# Mutating a minibinder against a plasmid stabilization system protein

The target is a plasmid stabilization system protein from Hyphomicrobiales.

Target sequence: MAVIFAPAAAQDVEEISDYIHAENPAAGRRFIAALRERCSRIADVPHGGVPRPTLWPGLRSFAFHRYVIFYTTDGDEVRVERVLHGARDTQWLLNSTPPCLVGLEHS

Starting binder sequence: MSKKEKRNRRKARDLKTDVQIVQESLDYALKFIKSKKNKKLAKETEKLIKEFKKLVKKYGKNPTDEQIEELDELYDKITDALFKAVQ

Modelled complex:
Amino acid sequence: MAVIFAPAAAQDVEEISDYIHAENPAAGRRFIAALRERCSRIADVPHGGVPRPTLWPGLRSFAFHRYVIFYTTDGDEVRVERVLHGARDTQWLLNSTPPCLVGLEHS
Amino acid sequence: MSKKEKRNRRKARDLKTDVQIVQESLDYALKFIKSKKNKKLAKETEKLIKEFKKLVKKYGKNPTDEQIEELDELYDKITDALFKAVQ
Repeated sequence: MAVIFAPAAAQDVEEISDYIHAENPAAGRRFIAALRERCSRIADVPHGGVPRPTLWPGLRSFAFHRYVIFYTTDGDEVRVERVLHGARDTQWLLNSTPPCLVGLEHS
Repeated sequence: MSKKEKRNRRKARDLKTDVQIVQESLDYALKFIKSKKNKKLAKETEKLIKEFKKLVKKYGKNPTDEQIEELDELYDKITDALFKAVQ
């Protein structure tokens, strides 16, 4: 199954890679390789990611280390829509779910 | 507040959000594996997910870097099961 990156996702990856590269160049290269492999594995299981219909019809997400891969699929290809930092960029994902799903926080 | 204290606070908050997202992904993965009628793989995956959740509860709000790495490795093992389910 084919994997393509939407322009926003390609920009997300470039920004993350640049950030990691500034701290550790070898880690930046490993991140890109690991991300591409994960996307290929997602294309083998396109319906294995968590559905996110309240954000976008047909959108799914798959956690990848400290990031979340957002993608859609039409049965022939996987389109990676965004790659966002889990804690910083997806706080609203948790706030968008019913409170009972987010109620694990100890005071 | 020191620079180290600010960094530690941010790291703890980031991990909490990451754990919630990861646990949701793991629960969905188990559901998906069960739908593929691979009972052995589903049983193994459920066991790993229980261990993941147990460690999250044990380690609490401020896990060490080593404890975070252990959780990441366990997550990767569980997601490998998801990929095998469609083999």

All structures and binding effects here are computed estimates, and none has been tested by experiment.

## E24->Y and F83->Q

Could you tell me whether these binder mutations are likely to hurt the interaction?

Result: Yes, the predicted damage is large. In the parent (the best design so far), E24 forms a salt bridge with target R52, and F83 lies against target R38, R41, V45 and F62. The mutant gives up a charge and an aromatic surface, and cannot be placed reliably.

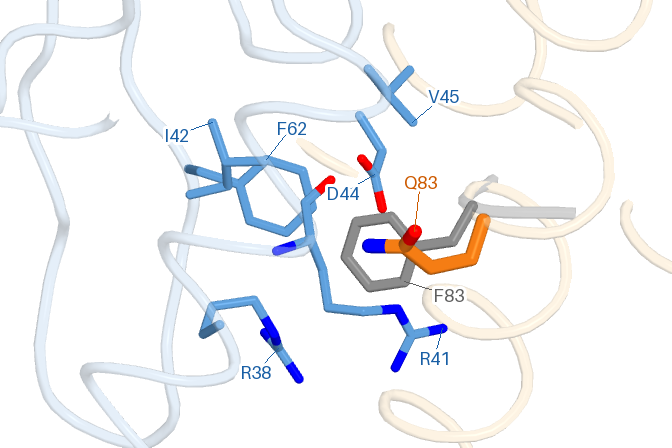
F83->Q, overlaid on the parent's pose near target R41, V45 and F62, with the old side chain gray, the new one orange and target residues blue. Here and below, any dashes link polar atoms that lie close in one sampled model; some don't hold up in repeat predictions, and the text doesn't count them.

## E24->D, D80->P and L82->I

Does this mutant hold onto the target as well as before?

Result: No, it is predicted to hold far less well. No dependable pose emerges. The shorter D24 may not reach target R52, while proline removes D80's pairing with target R41 and may distort helix 3.

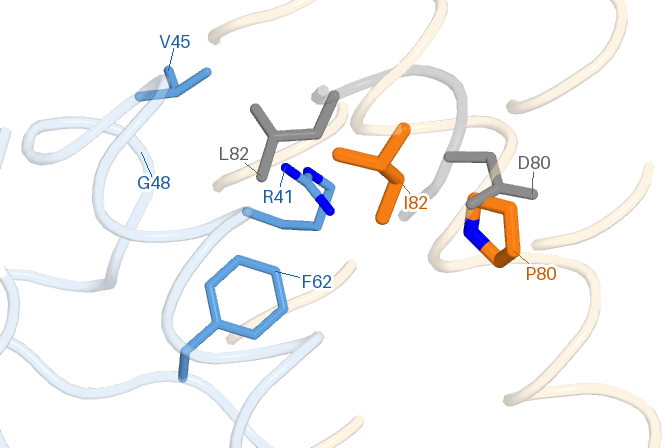
L82->I and D80->P with target R41, V45, G48 and F62.

## S25->A, K61->E, D76->N and L82->Y

If we introduce these mutations, should the binder improve?

Result: No, expect a steep decline. The mutant's placement is uncertain. Asparagine lacks the charge that D76 offers target R38, and tyrosine may crowd L82's spot beside target V45, G48 and F62.

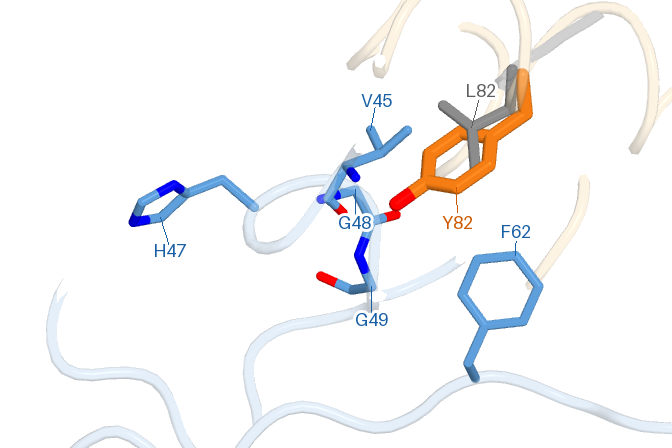
L82->Y, overlaid on the parent's pose near target V45, G48 and F62.

## D18->S and S25->I

How should this mutant rank against the parent?

Result: Far below it in predicted binding. The parent's D18 hydrogen-bonds to the backbone of target A87, and S25 grazes target V50 and A63. Serine may be too short or isoleucine too bulky, though no trustworthy pose shows which.

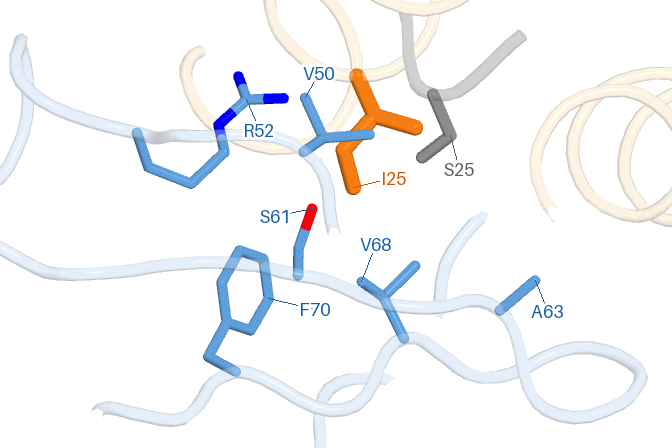
S25->I with target V50, S61 and A63.

## I21->L, Y28->L and L82->T

Would you say these mutations are likely to hurt binding?

Result: Yes, severely, by prediction. All reshape nonpolar contacts: I21 with target V68 and G86, Y28 with the target's G48–P51 loop, and L82 with target V45 and F62. The model finds no convincing arrangement, and the blame cannot be divided.

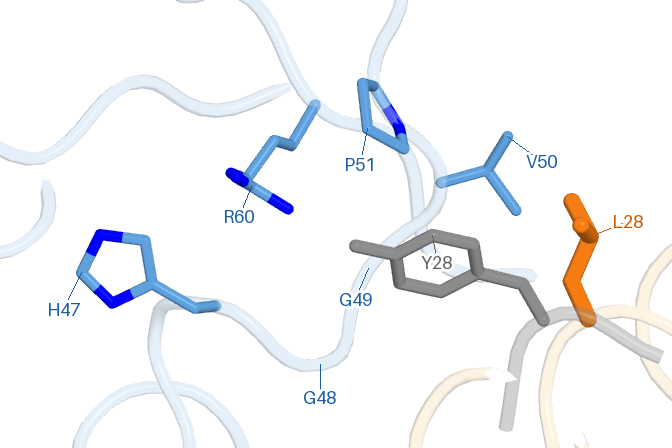
Y28->L, overlaid on the parent's pose near target G48–P51 and R60.

## D14->G, E24->L and F83->V

Does this mutant keep the parent's hold?

Result: No, its predicted hold is much weaker. It drops the acids that pair with target R66 and R52 and shrinks the side chain over target V45 and F62. Its binding mode is unresolved.

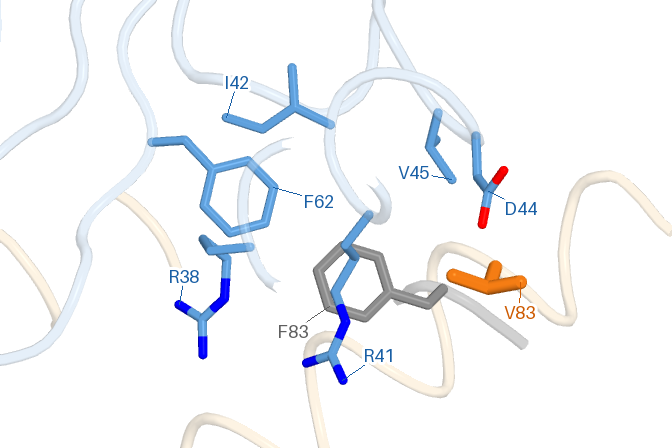
F83->V with target R38, R41, V45 and F62.

## T17->I and Y75->D

Should we expect these mutations to improve the binder?

Result: Yes, improvement is expected, and the mutant becomes the parent. Y75 touches target A63 and bonds to its backbone. D75 instead forms a salt bridge with target R38 and a hydrogen bond to the backbone of target H65. I17 keeps the contact with target A87 and adds Q91.

Binder D72 now pairs with target R66 in place of D14, and D76 bonds to target H65. An acidic cluster plausibly suits this basic patch, though I17 may share the credit.

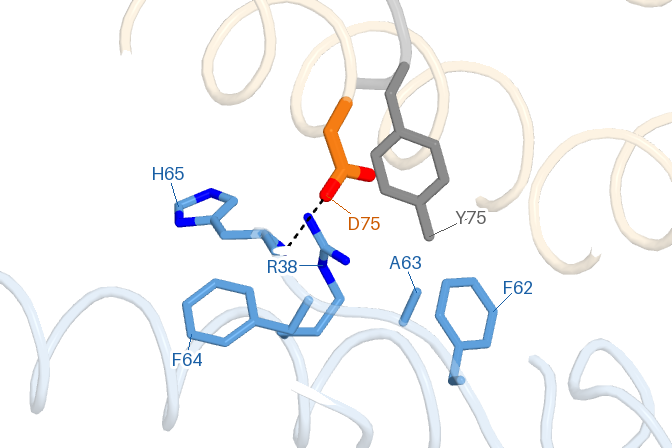
Y75->D with target R38, A63 and H65.

## Y28->A and D80->S

Where does this mutant rank against the new parent?

Result: Far below it in predicted binding. Alanine removes the ring covering target G48–P51, and serine cannot keep D80's salt bridge with target R41. No credible pose remains.

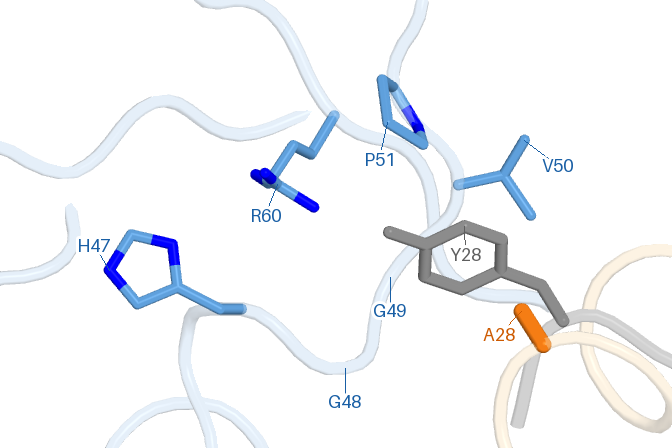
Y28->A with target G48–P51 and R60.

## D72->E and D80->H

Could you tell me whether this pair is likely to hurt?

Result: Yes, binding is predicted to weaken. E72 still touches target H65 but loses the salt bridge with target R66, so keeping the charge does not guarantee the pairing. H80 loses the bridge with target R41 and finds no lasting partner.

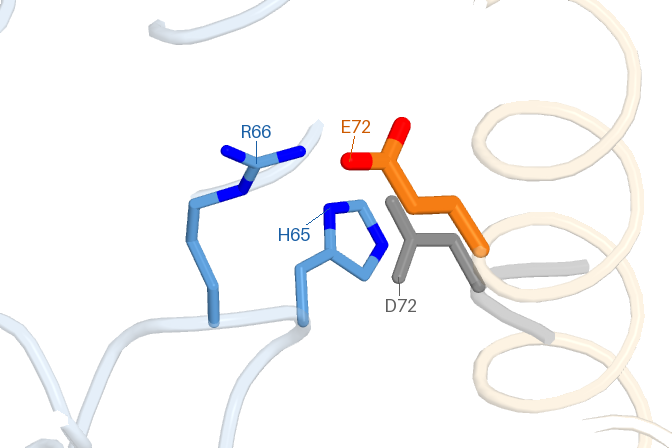
D72->E with target H65 and R66.

## I21->N, E73->K, L82->F and F83->T

Does this mutant hold on as well as before?

Result: Yes, and it is predicted to hold far better, so it becomes the parent. F83's nonpolar contacts give way to hydrogen bonds from T83 to target R41 and D44. F82 reaches target F62, where L82 has by now no steady contact.

The aromatic ring thus shifts one position, perhaps keeping target F62 covered while threonine serves the charged rim. N21 only brushes the surface that I21 rests on, and K73 has no regular target partner. No single mutation can be credited.

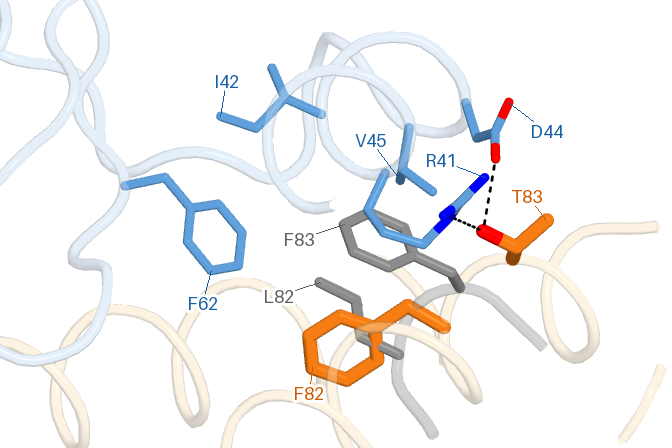
F83->T and L82->F with target R41, D44, V45 and F62.

## E24->D, S25->E, D80->E and V86->I

If we make these substitutions, should binding improve?

Result: No, expect a large decline. The parent's S25 now nestles against target F62 and A63 and bonds to the A63 backbone, a site probably too tight for glutamate. The acids facing target R52 and R41 also change length, and the pose becomes unreliable.

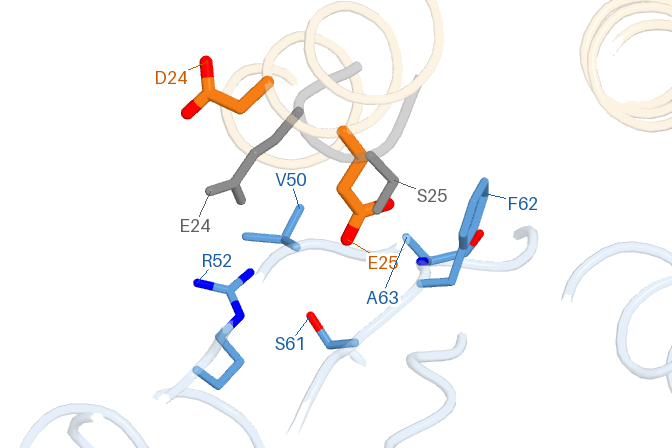
S25->E and E24->D, overlaid on the parent's pose near target R52, F62 and A63.

## Y28->S and D75->Y

How does this mutant compare with the parent?

Result: Its predicted binding ranks far lower. Restoring Y75 removes the charge that pairs with target R38, while S28 offers less surface to target G48–P51. With no secure pose, either could be responsible.

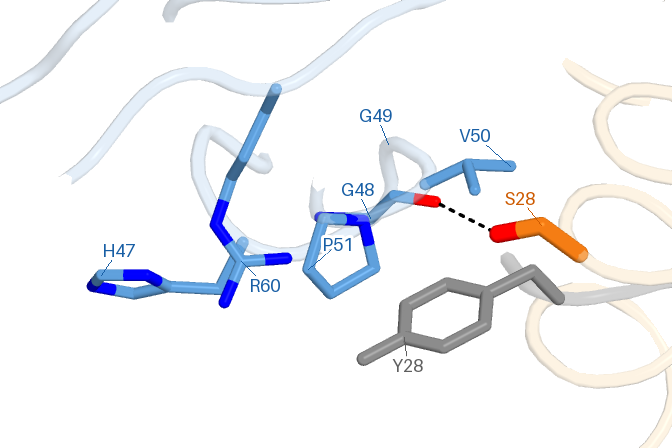
Y28->S with target G48–P51 and R60.

## D14->E, S25->G, Y28->W and T83->A

Might these mutations hurt the interaction?

Result: Yes, a heavy loss is predicted. G25 and A83 lack the hydroxyls of residues that bond to target A63, R41 and D44, and tryptophan adds bulk at target G48–P51. The mutant has no well-defined placement.

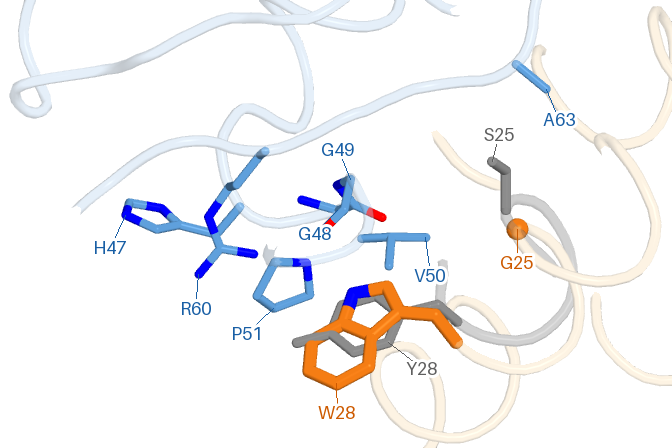
Y28->W and S25->G with target G48–P51 and A63.

## L15->F and V86->I

Does this mutant grip the target as well as before?

Result: Yes, its predicted grip is even better, and it becomes the parent. I86 keeps V86's contact with target V45, perhaps covering it more fully. F15 loses L15's contact with target R66. The contacts do not clearly explain the gain.

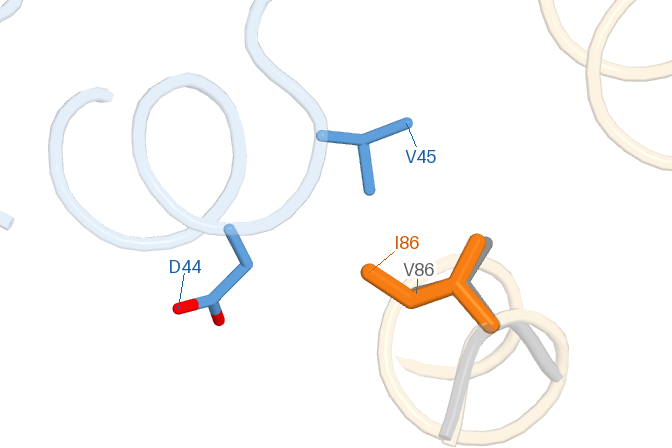
V86->I with target D44 and V45.

## D18->H, Y28->S and N38->G

If we introduce these mutations, should we expect a better binder?

Result: Yes, a gain is expected, and this mutant is carried forward. H18 trades D18's hydrogen bond to the backbone of target A87 for one to the backbone of target H65. S28 replaces the ring's broad contact with hydrogen bonds to the backbone of target G48 and G49, and binder A29 gains a backbone bond to target G48.

Glycines leave their backbone accessible, so a small polar neighbor may let the helix approach closely. Binder position 38 stays out of steady contact, and D72 loses its bridge with target R66. The earlier loss with Y28->S may therefore reflect D75->Y, although the parents differ.

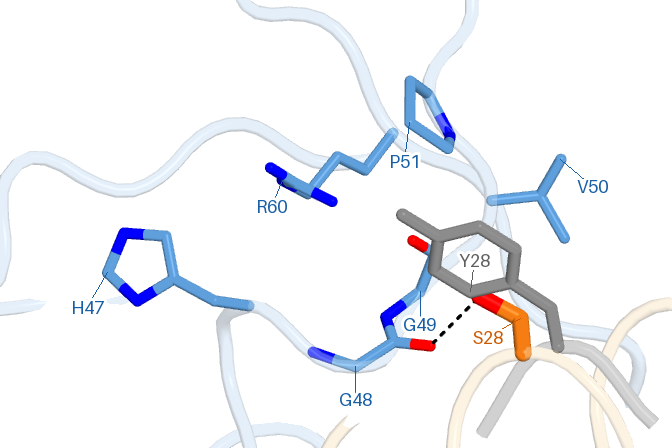
Y28->S with target G48, G49 and V50.

## E24->R, A29->N and I68->F

Where should this mutant stand relative to the parent?

Result: Far below it in predicted binding. R24 still touches target V50, but the salt bridge with target R52 is gone and like charges may repel. N29 keeps its backbone bond to target G48 and adds contact with V45, and F68 leans on target R66. These additions apparently do not compensate.

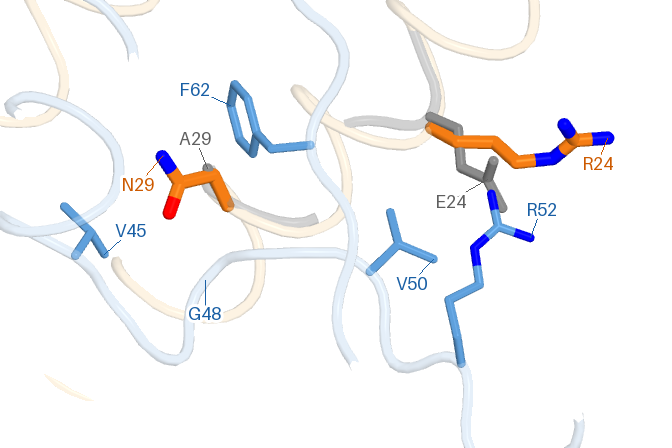
A29->N and E24->R with target V45, G48, R52 and F62.

## E24->V and D76->P

Would you expect these mutations to do harm?

Result: Yes, the predicted harm is great. Valine cannot pair with target R52. Proline removes D76's links to target R38 and H65 and may bend helix 3. The model cannot settle on a pose.

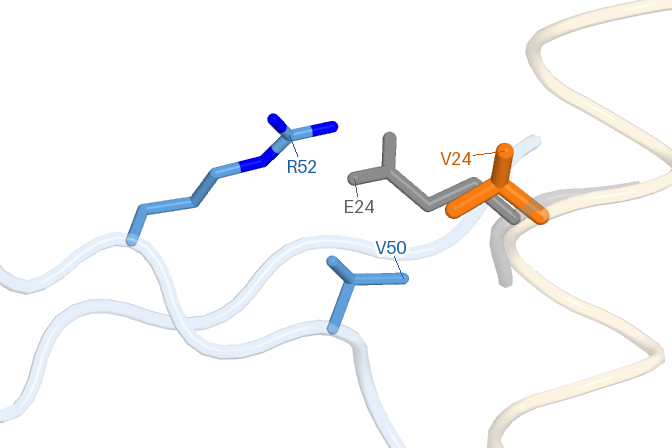
E24->V with target V50 and R52.

## S25->T and D75->Y

Does this mutant hold on as firmly as the parent?

Result: No, it is predicted to hold much less well. T25 keeps the backbone bond to target A63. Y75 returns to target A63, abandoning D75's links to target R38 and H65, and binder D72 also loses target H65. Disruption of the acidic cluster is the likelier cause, though threonine may contribute.

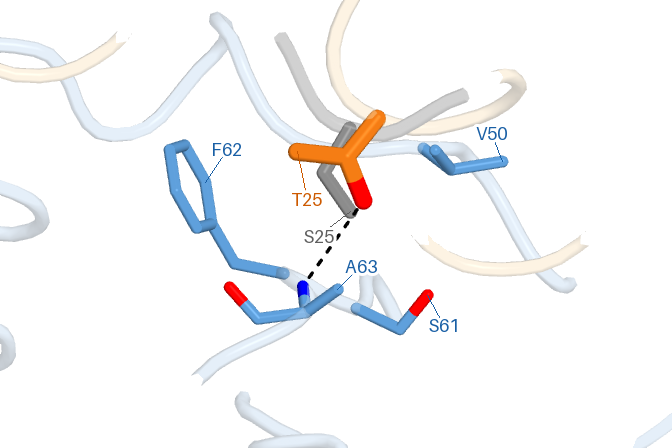
S25->T with target V50, F62 and A63.

## E24->Q and S25->M

Should we expect this pair to improve binding?

Result: No, expect a sharp decline. Glutamine keeps E24's length but not its charge for target R52, and methionine probably overfills S25's place beside target F62 and A63. The resulting pose cannot be trusted.

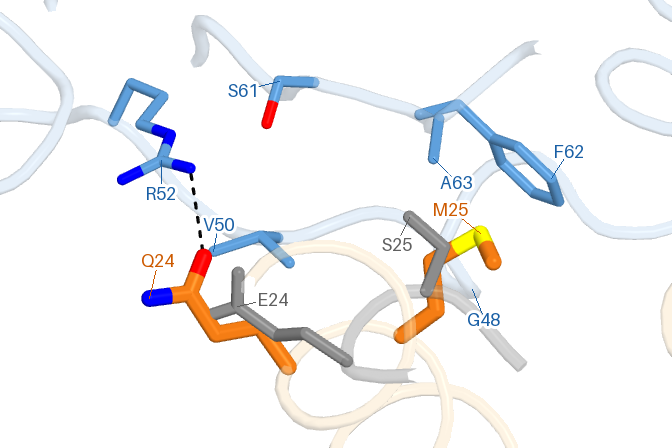
S25->M and E24->Q with target R52, F62 and A63.

## The final design

The best design is the mutant that adds D18->H, Y28->S and N38->G. It also inherits L15->F, T17->I, I21->N, E73->K, Y75->D, L82->F, F83->T and V86->I. Its modeled interface is confident, and its predicted binding is far better than the starting binder's.

Final binder sequence: MSKKEKRNRRKARDFKIHVQNVQESLDSALKFIKSKKGKKLAKETEKLIKEFKKLVKKYGKNPTDEQIEELDKLDDKITDAFTKAIQ

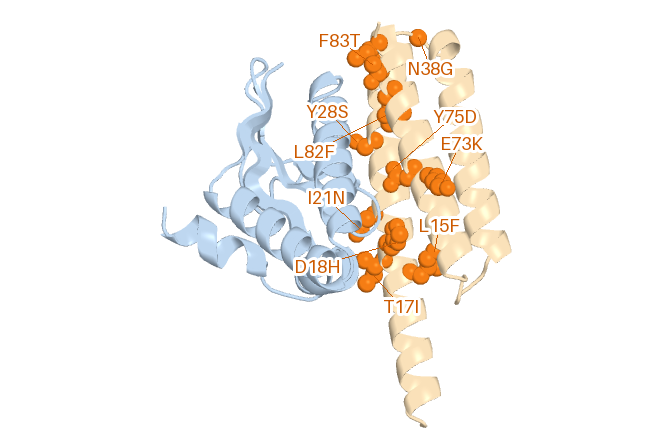
The final complex, with the target pale blue, the binder pale orange and side chains that differ from the start as orange spheres.

## What this target wants

On binder helix 1, the predictions favor glutamate at 24 for target R52 and serine at 25 against target F62 and A63. Small S28 and A29 fit the backbone around target G48, F32 covers target V45 and H47, H18 bonds to target H65, and I17 rests on target A87.

On helix 3, they favor aspartates at 72, 75 and 76 around target H65 and R38, threonine at 83 for target R41 and D44, and isoleucine at 86 over target V45.

They disfavor replacing E24, S25 or D80, restoring tyrosine at 75, and putting proline in helix 3. Every mutant combines several mutations, so these preferences are inferences about each position, and they may shift with the surrounding sequence.